The target is a primase-like DNA-binding domain-containing protein from Hyphomicrobium, possibly a single domain of it.

Target sequence: MGDKVEELGWQVATFAADRLHPDEYSCVGSSAVWEAYLAWCRERHAVPLAFAVFHNEFEKVAEAVGMKRRQVGAHVNYDGVRVESTVTA

Starting nanobody, numbered sequentially along the chain: QVQLVETGGGLVQPGGSLKLSCAASGSVFFIIPMGWYRQAPGKQRELVATMIDEDRTFSEDSVKGRFTISRDNAKNTVYLQMNSLKPEDTAVYYCNALAISSTGGEYWGQGTQVTVSS

Predicted starting complex, target first:
């Protein structure tokens, strides 16, 4: 099973399971997902993936689980989910 | 509450086949299948097969070519197809998954017995 670096999809999937929750009346943007991911990494004292790498892996998770996504300009919105953010304020 | 339930185990002769299922029940909305593990009496639990996504799977050398992991997202179910079974495959098989749910997190099933003997 090897090095955790070789399991990029597992890290991103774990983040998704920890921070995303079903909510049919919500949507979440890719920037909000990214911010939650950075907070998730800080809590674990982990170095985050570069944005492009994270986004690519998160898109694979979203597709694999069937999240409805909408491209809005340079951003993506994911319907039917909300993201749990760490209280940082 | 999320619960993973394995089914499909049983007694089978060497060379036979079984298909294990791991279904999520409760308040689960999405399931991300992680893998199947097994534990033989007196041994440590060992990884059998994992699924990173539909295109990326991994199997232990001892089962490679014989066991295939797959999933059905519409049913929140992951499968392990086991072919060419051998007595050394005898074990309790557990599924492991992540869930995007109201509680989220990592979940394990209770296990299903697979016995391969003449």
């Amino acid at each position: 099973m090897g090095d955790k670096v070789e399991e990029l999809g597992w890290q991103v999937a774990t983040f998704a399971a920890d921070r995303l929750h079903p909510d049919e009346y919500s949507c979440v943007g890719s920037s909000a997902v990214w911010e939650a991911y950075l907070a998730w990494c800080r809590e674990r004292h982990a170095v985050p993936l570069a944005f492009a790498v994270f986004h690519n892996e998160f898109e694979k998770v979203a597709e694999a689980v069937g999240m409805k996504r909408r491209q809005v300009g340079a951003h993506v919105n994911y319907d039917g989910v909300r993201v749990e953010s760490t209280v940082t304020a | 509450q999320v619960q993973l339930v394995e089914t499909g185990g049983g007694l089978v002769q060497p060379g036979g086949s079984l298909k294990l299922s791991c279904a999520a029940s409760g308040s689960v909305f999405f399931i991300i299948p992680m893998g199947w593990y097994r534990q033989a009496p007196g041994k440590q639990r060992e990884l059998v097969a994992t699924m990173i996504d539909e295109d990326r799977t991994f199997s232990e050398d001892s089962v490679k070519g014989r066991f295939t992991i797959s999933r059905d997202n519409a049913k929140n179910t992951v499968y392990l197809q086991m072919n060419s079974l051998k007595p050394e495959d005898t074990a309790v098989y557990y599924c492991n998954a992540l869930a995007i749910s109201s509680t989220g997190g990592e979940y394990w099933g209770q296990g299903t017995q697979v016995t391969v003997s003449s």

All structures here were computed, and the effects on binding are predictions that no experiment has tested.

The first step changed the nanobody's Phe58 to Ile, Ser101 to Glu and Gly105 to Phe. Predicted affinity fell, so the starting design remained the reference, the best design so far. Phe58 in CDR2 had made no steady contact. In CDR3, Ser101 had hydrogen-bonded through its backbone to the target's His21, and Gly105 had grazed target Ala17. The variant could not be placed reliably, and no one swap could be singled out.

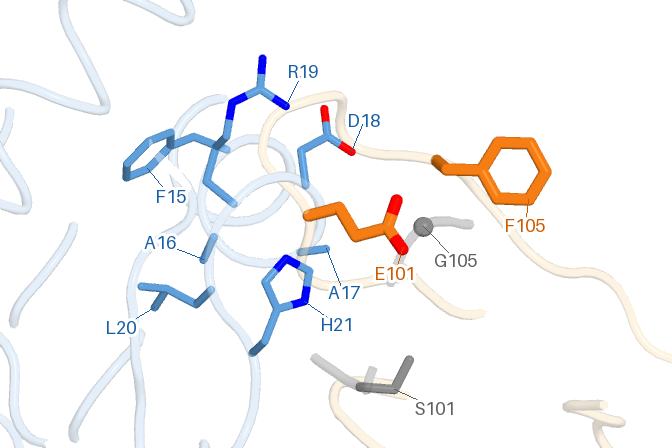
Ser101 to Glu and Gly105 to Phe, laid onto the earlier pose near target Ala17 and His21, with old side chains gray, new ones orange and target residues blue. In every panel, a dashed line is a polar contact in that particular model; the discussion ignores those that don't recur across predictions.

The next step combined Thr50 to Asp, Ile52 to Val and Ala99 to Phe. Predicted affinity was lower, and no dependable pose emerged. In CDR2, Thr50 and Ile52 had both rested on the target's Trp10, with Ile52 also covering target Gly9, while Ala99 in CDR3 only brushed target Ala17. A carboxylate and a shorter side chain may have suited that aromatic surface poorly, though the bulky Phe could also have been responsible.

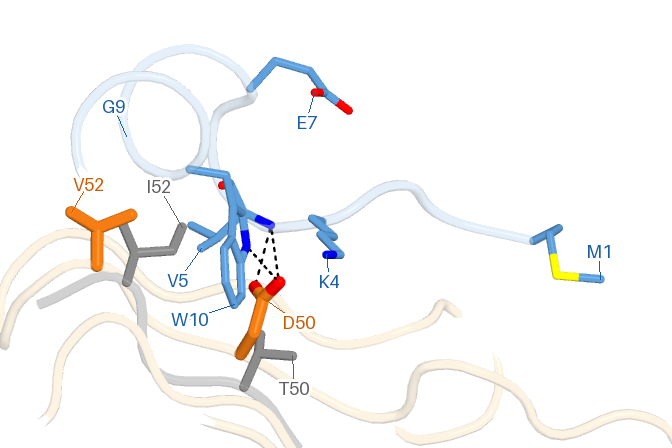
Ile52 to Val and Thr50 to Asp, with target Met1, Gly9 and Trp10.

With Ile100 to Lys alone, predicted affinity fell. This CDR3 residue had packed against the target's Ala16 and Leu20, and the Lys variant had no well-defined binding mode. A charged amine is costly to bury against nonpolar side chains, which may have contributed.

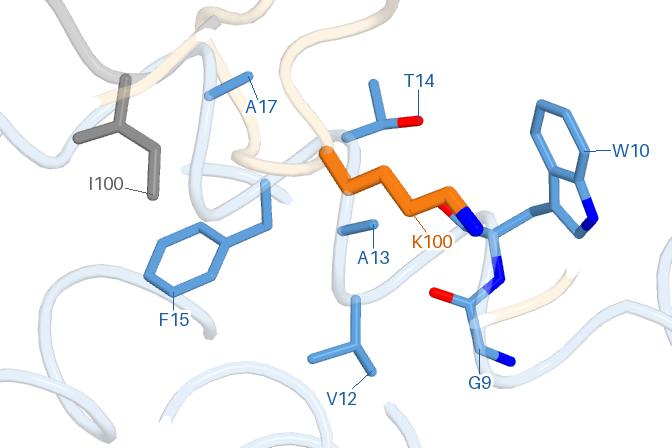
Ile100 to Lys, laid onto the earlier pose, with target Trp10, Ala13 and Ala17.

Ile100 to Leu also gave a lower predicted affinity. Leu kept the size and hydrophobicity of Ile, yet the complex again could not be modeled with confidence. The patch at target Ala16 and Leu20 therefore seemed to select for shape, perhaps the branch close to the backbone that Ile has and both Leu and Lys lack.

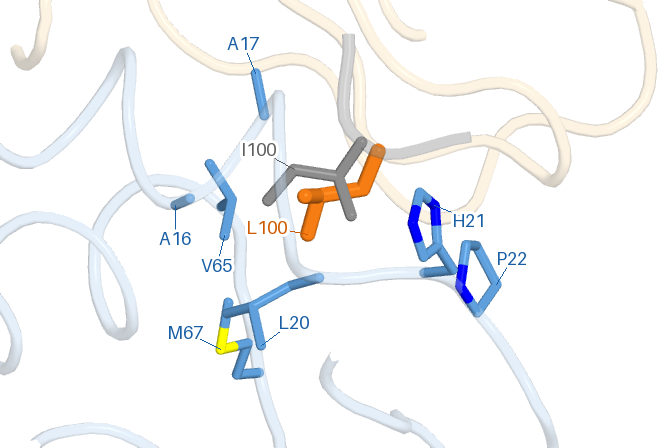
Ile100 to Leu, with target Ala16, Leu20 and Val65.

When Arg56 to Gln was tried in CDR2, predicted affinity fell. The Arg had formed a salt bridge with the target's Glu57, despite lying near the like charge of target Lys60. Neutral Gln could offer no ion pair, and its variant had no settled pose, suggesting that the attraction had outweighed the repulsion.

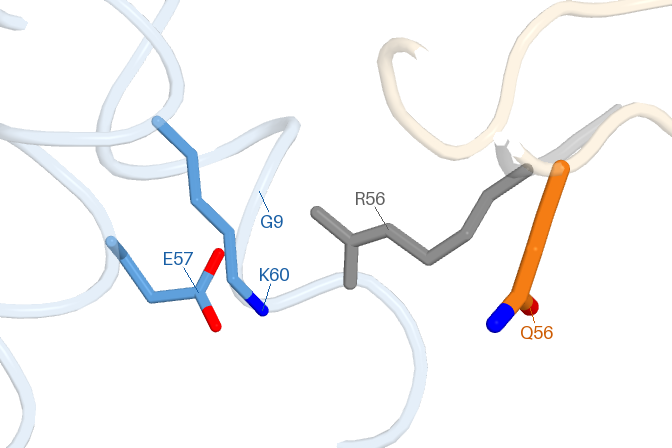
Arg56 to Gln, laid onto the earlier pose, with target Glu57 and Lys60.

Thr50 to Ser, Ser102 to Gly and Gly104 to Arg went in together. Predicted affinity was lower and the placement uncertain. Thr50 had packed on target Trp10, while in CDR3 Ser102 had lightly touched target His21 and Pro22, and Gly104 target Ala17. Losing a methyl group, loosening the loop or adding a long charged side chain could each have mattered.

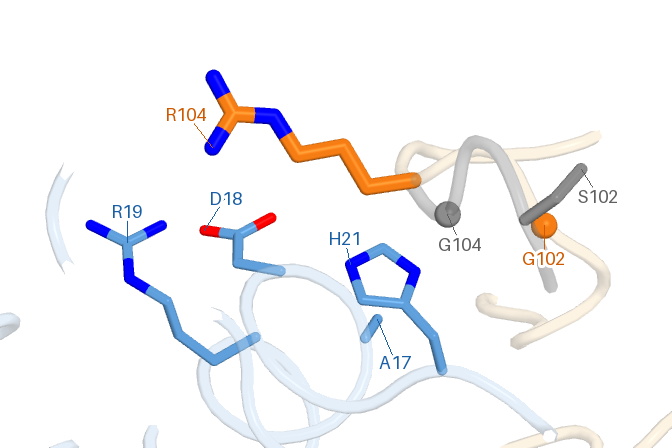
Ser102 to Gly and Gly104 to Arg, with target Ala17, Asp18 and His21.

Gly105 to Phe was then tested by itself, and predicted affinity fell. The Gly had only skimmed the target's Ala17, but with Phe there was no trustworthy pose. The loop may have lacked room for a ring, or needed the backbone freedom of Gly. This swap could have accounted for the first step's result without its two companions.

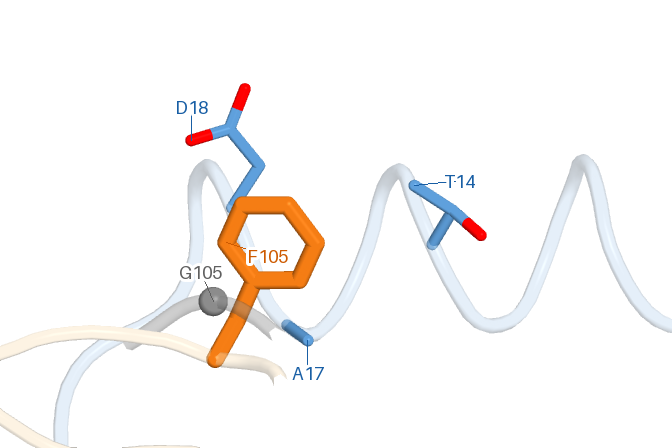
Gly105 to Phe, with target Thr14, Ala17 and Asp18.

For Ala99 to Val, predicted affinity was lower, and the model did not settle on a binding mode. Ala99 had made only glancing contact with target Ala17, so the contacts gave no clear reason.

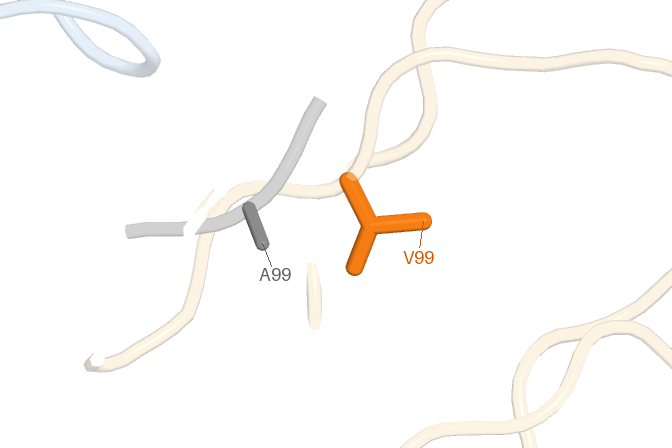
Ala99 to Val, with no target residue close enough to be drawn.

A step with Phe29 to Val, Phe58 to Ile and Ser102 to Leu left predicted affinity about the same, and the reference stood. In CDR1, Val29 packed on target Pro22 as Phe had, and position 58 still made no steady contact. Leu102 gained a backbone hydrogen bond to target His21, but the nanobody's Phe30 lost target Met67 and its Ile32 lost target Val65. The gain and losses may have offset each other.

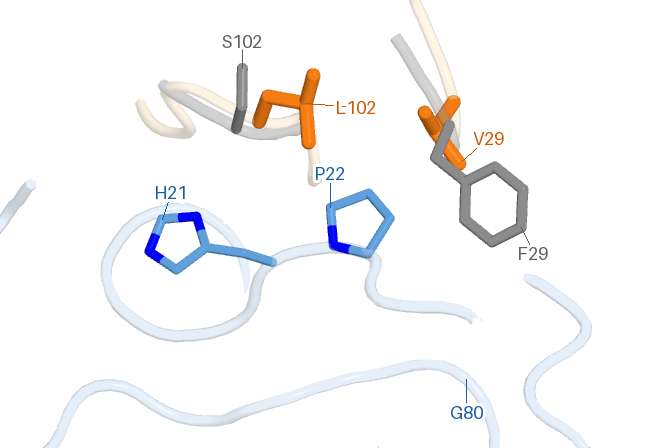
Ser102 to Leu and Phe29 to Val, with target His21, Pro22 and Gly80.

With Phe30 to Arg, Ala99 to Ile and Ser102 to Pro, predicted affinity fell, and no reliable pose was found. Phe30 in CDR1 had lain on the target's Val65 and Met67, a greasy surface that would probably not welcome a charge. The other positions had touched the target only lightly, although Pro could have constrained CDR3. The effects could not be separated.

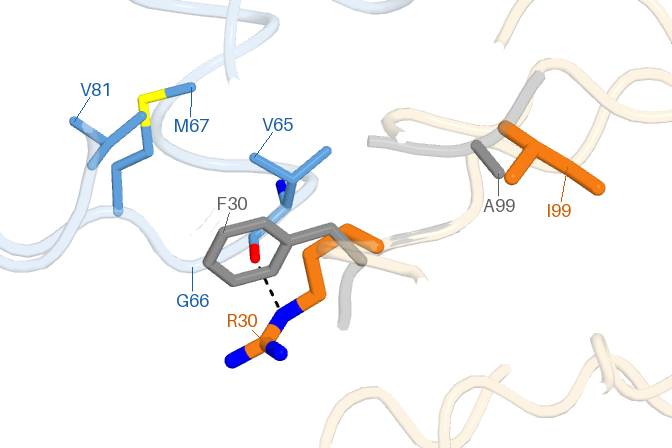
Phe30 to Arg and Ala99 to Ile, with target Val65, Met67 and Val81.

Met34 to Tyr in CDR1 left predicted affinity essentially unchanged and was not kept. Met had packed on the target's Trp10, whereas Tyr found no steady partner. The nanobody shifted, and its Phe30 and Ile32 came away from target Met67 and Val65, respectively. The Met34 contact thus appeared dispensable.

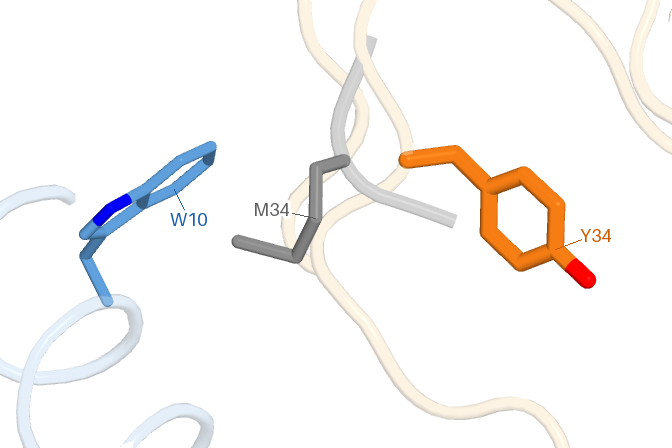
Met34 to Tyr, with target Trp10.

Next came Phe30 to Pro, Thr57 to Ile and Thr103 to Arg. Predicted affinity rose, and this variant became the reference. Pro30 held on to target Val65 but gave up Met67, while the nanobody's Phe29 gained packing on target Val65, Met67 and Val81. The compact Pro may have let its neighbor's ring take over that hydrophobic patch. Position 57 in CDR2 remained without steady contact and Arg103 in CDR3 now just reached target His21, but none of the swaps was tested alone.

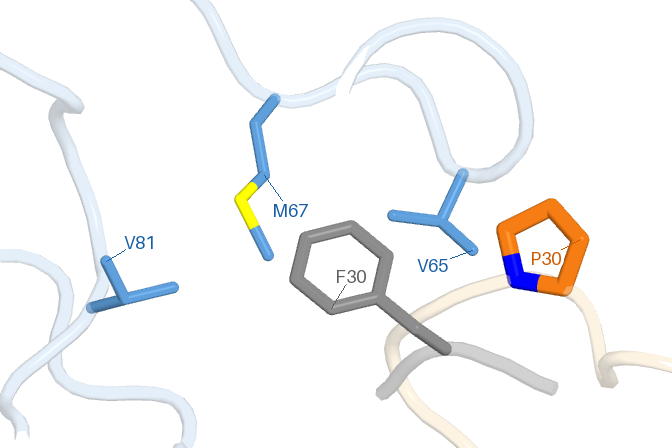
Phe30 to Pro, with target Val65, Met67 and Val81.

Ile100 to Leu was repeated on this new reference, and predicted affinity fell sharply. Ile100 had by now been packing on target Val65 as well as Ala16 and Leu20, and the Leu variant again lacked a credible pose. The same result on two backgrounds strengthened the case for a shape-specific fit.

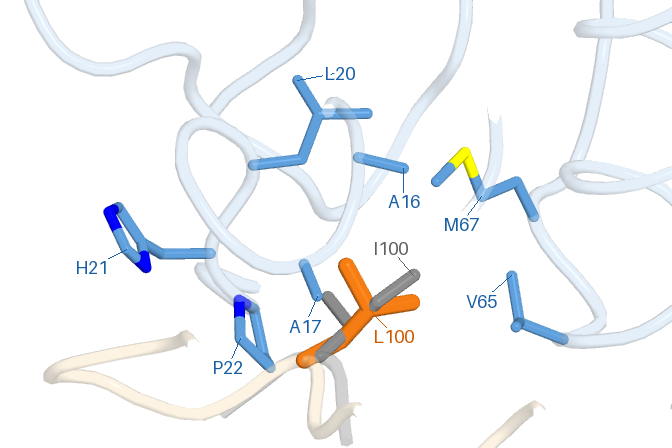
Ile100 to Leu, with target Ala16, Leu20, Pro22 and Val65.

With Ala99 to Ile alone, predicted affinity was higher, and the swap joined the reference. Ile only grazed target Ala17, just as Ala had, so the contacts did not explain the gain. Since the similar Val had lowered predicted affinity in the starting design, the effect may have depended on the surrounding sequence.

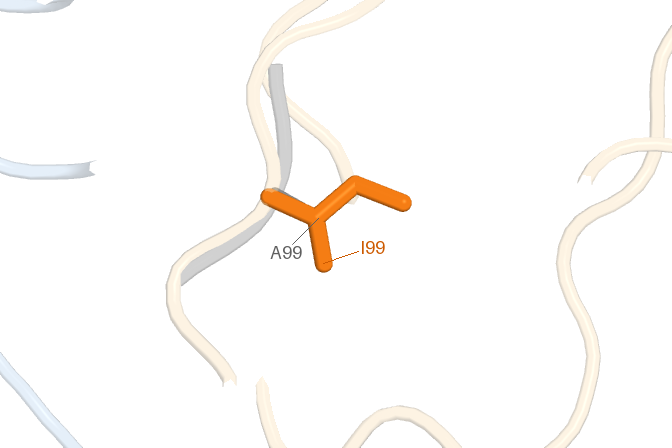
Ala99 to Ile, with no target residue near enough to show.

Ile31 to Pro followed in CDR1. Predicted affinity rose, and the swap was carried forward. Neither residue made steady contact with the target, but the nanobody's framework Arg71 now packed on target Ala64 and its Ile100 reached target His21. Pro restricts the backbone, so it may have acted indirectly by holding CDR1 in a favorable shape.

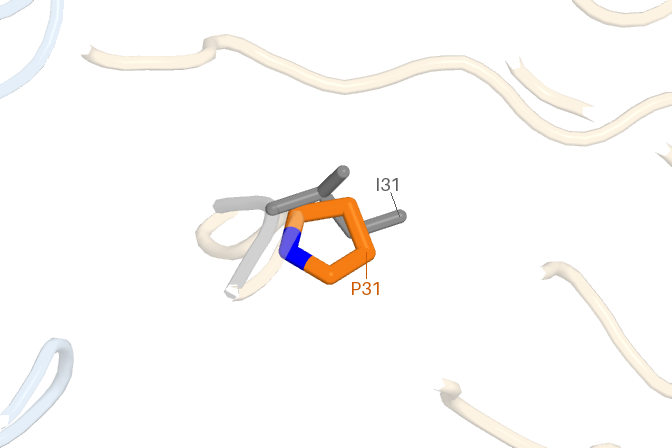
Ile31 to Pro, with no target residue within drawing distance.

Val28 to Thr, Pro33 to Ala and Ile52 to Leu together gave a higher predicted affinity and a new reference. Thr28 in CDR1 stayed on target Pro22, and Leu52 stayed on target Gly9 and Trp10. Pro33 had packed on target Trp10 and Ala13, whereas Ala only brushed target Met1 and Trp10. The pose shifted, settling the nanobody's Ile32 against target Ala13, Ala16 and Ala17, while its Arg71 left target Ala64 and its Leu98 left target Trp10. Closer seating on the alanine-rich helix may have driven the gain, though no single swap could be credited.

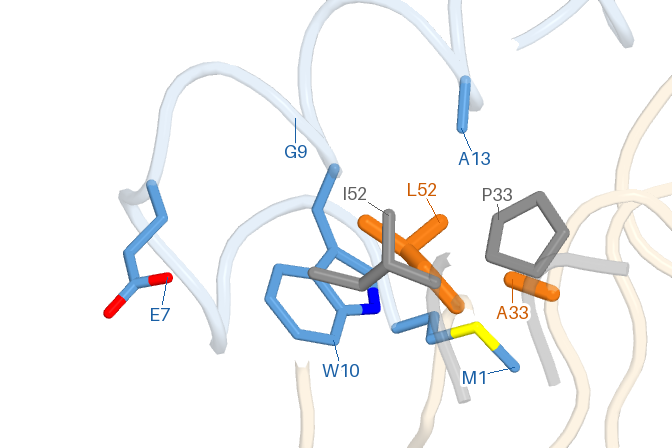
Ile52 to Leu and Pro33 to Ala, with target Met1, Gly9, Trp10 and Ala13.

That design was the best of the run, with a confidently modeled interface and a predicted affinity far higher than at the start.

Final sequence: QVQLVETGGGLVQPGGSLKLSCAASGSTFPPIAMGWYRQAPGKQRELVATMLDEDRIFSEDSVKGRFTISRDNAKNTVYLQMNSLKPEDTAVYYCNALIISSRGGEYWGQGTQVTVSS

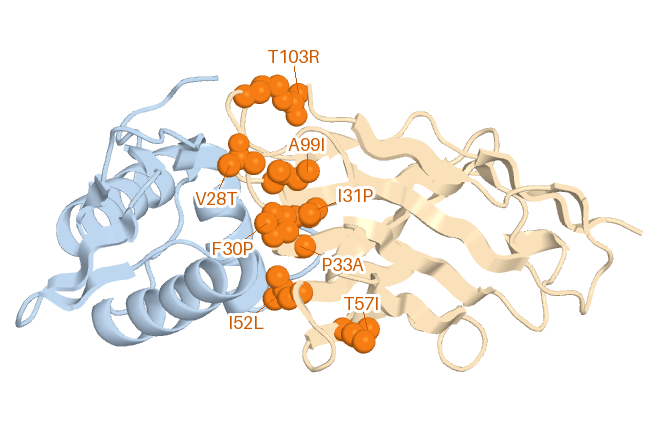
The whole final complex, with the target pale blue, the nanobody pale orange and side chains that differ from the start as orange spheres.

The predictions favored hydrophobic cover of the target helix running from Gly9 to Ala17. The nanobody supplied this with Ile32 and Leu98 on the alanines and with Leu52 and Thr50 on target Trp10, to which Thr50 also hydrogen-bonded. Position 100 was best served by Ile, against target Ala16, Leu20, His21 and Pro22. Aromatic Phe29 spanned target Pro22, Val65, Met67 and Val81, backed by compact prolines at nanobody positions 30 and 31.

Among polar contacts, the models favored positively charged Arg56 opposite target Glu57, and backbone hydrogen bonds from Ser101 and Ser102 to target His21 and from Gly105 to target Ala17. The nanobody's Tyr37, Asn96 and Glu106 also engaged target Met1, though that chain end might differ in the full protein. The clearest swaps to avoid, by these predictions, were Leu or Lys at nanobody position 100, neutral Gln at 56 and bulky Phe at 105.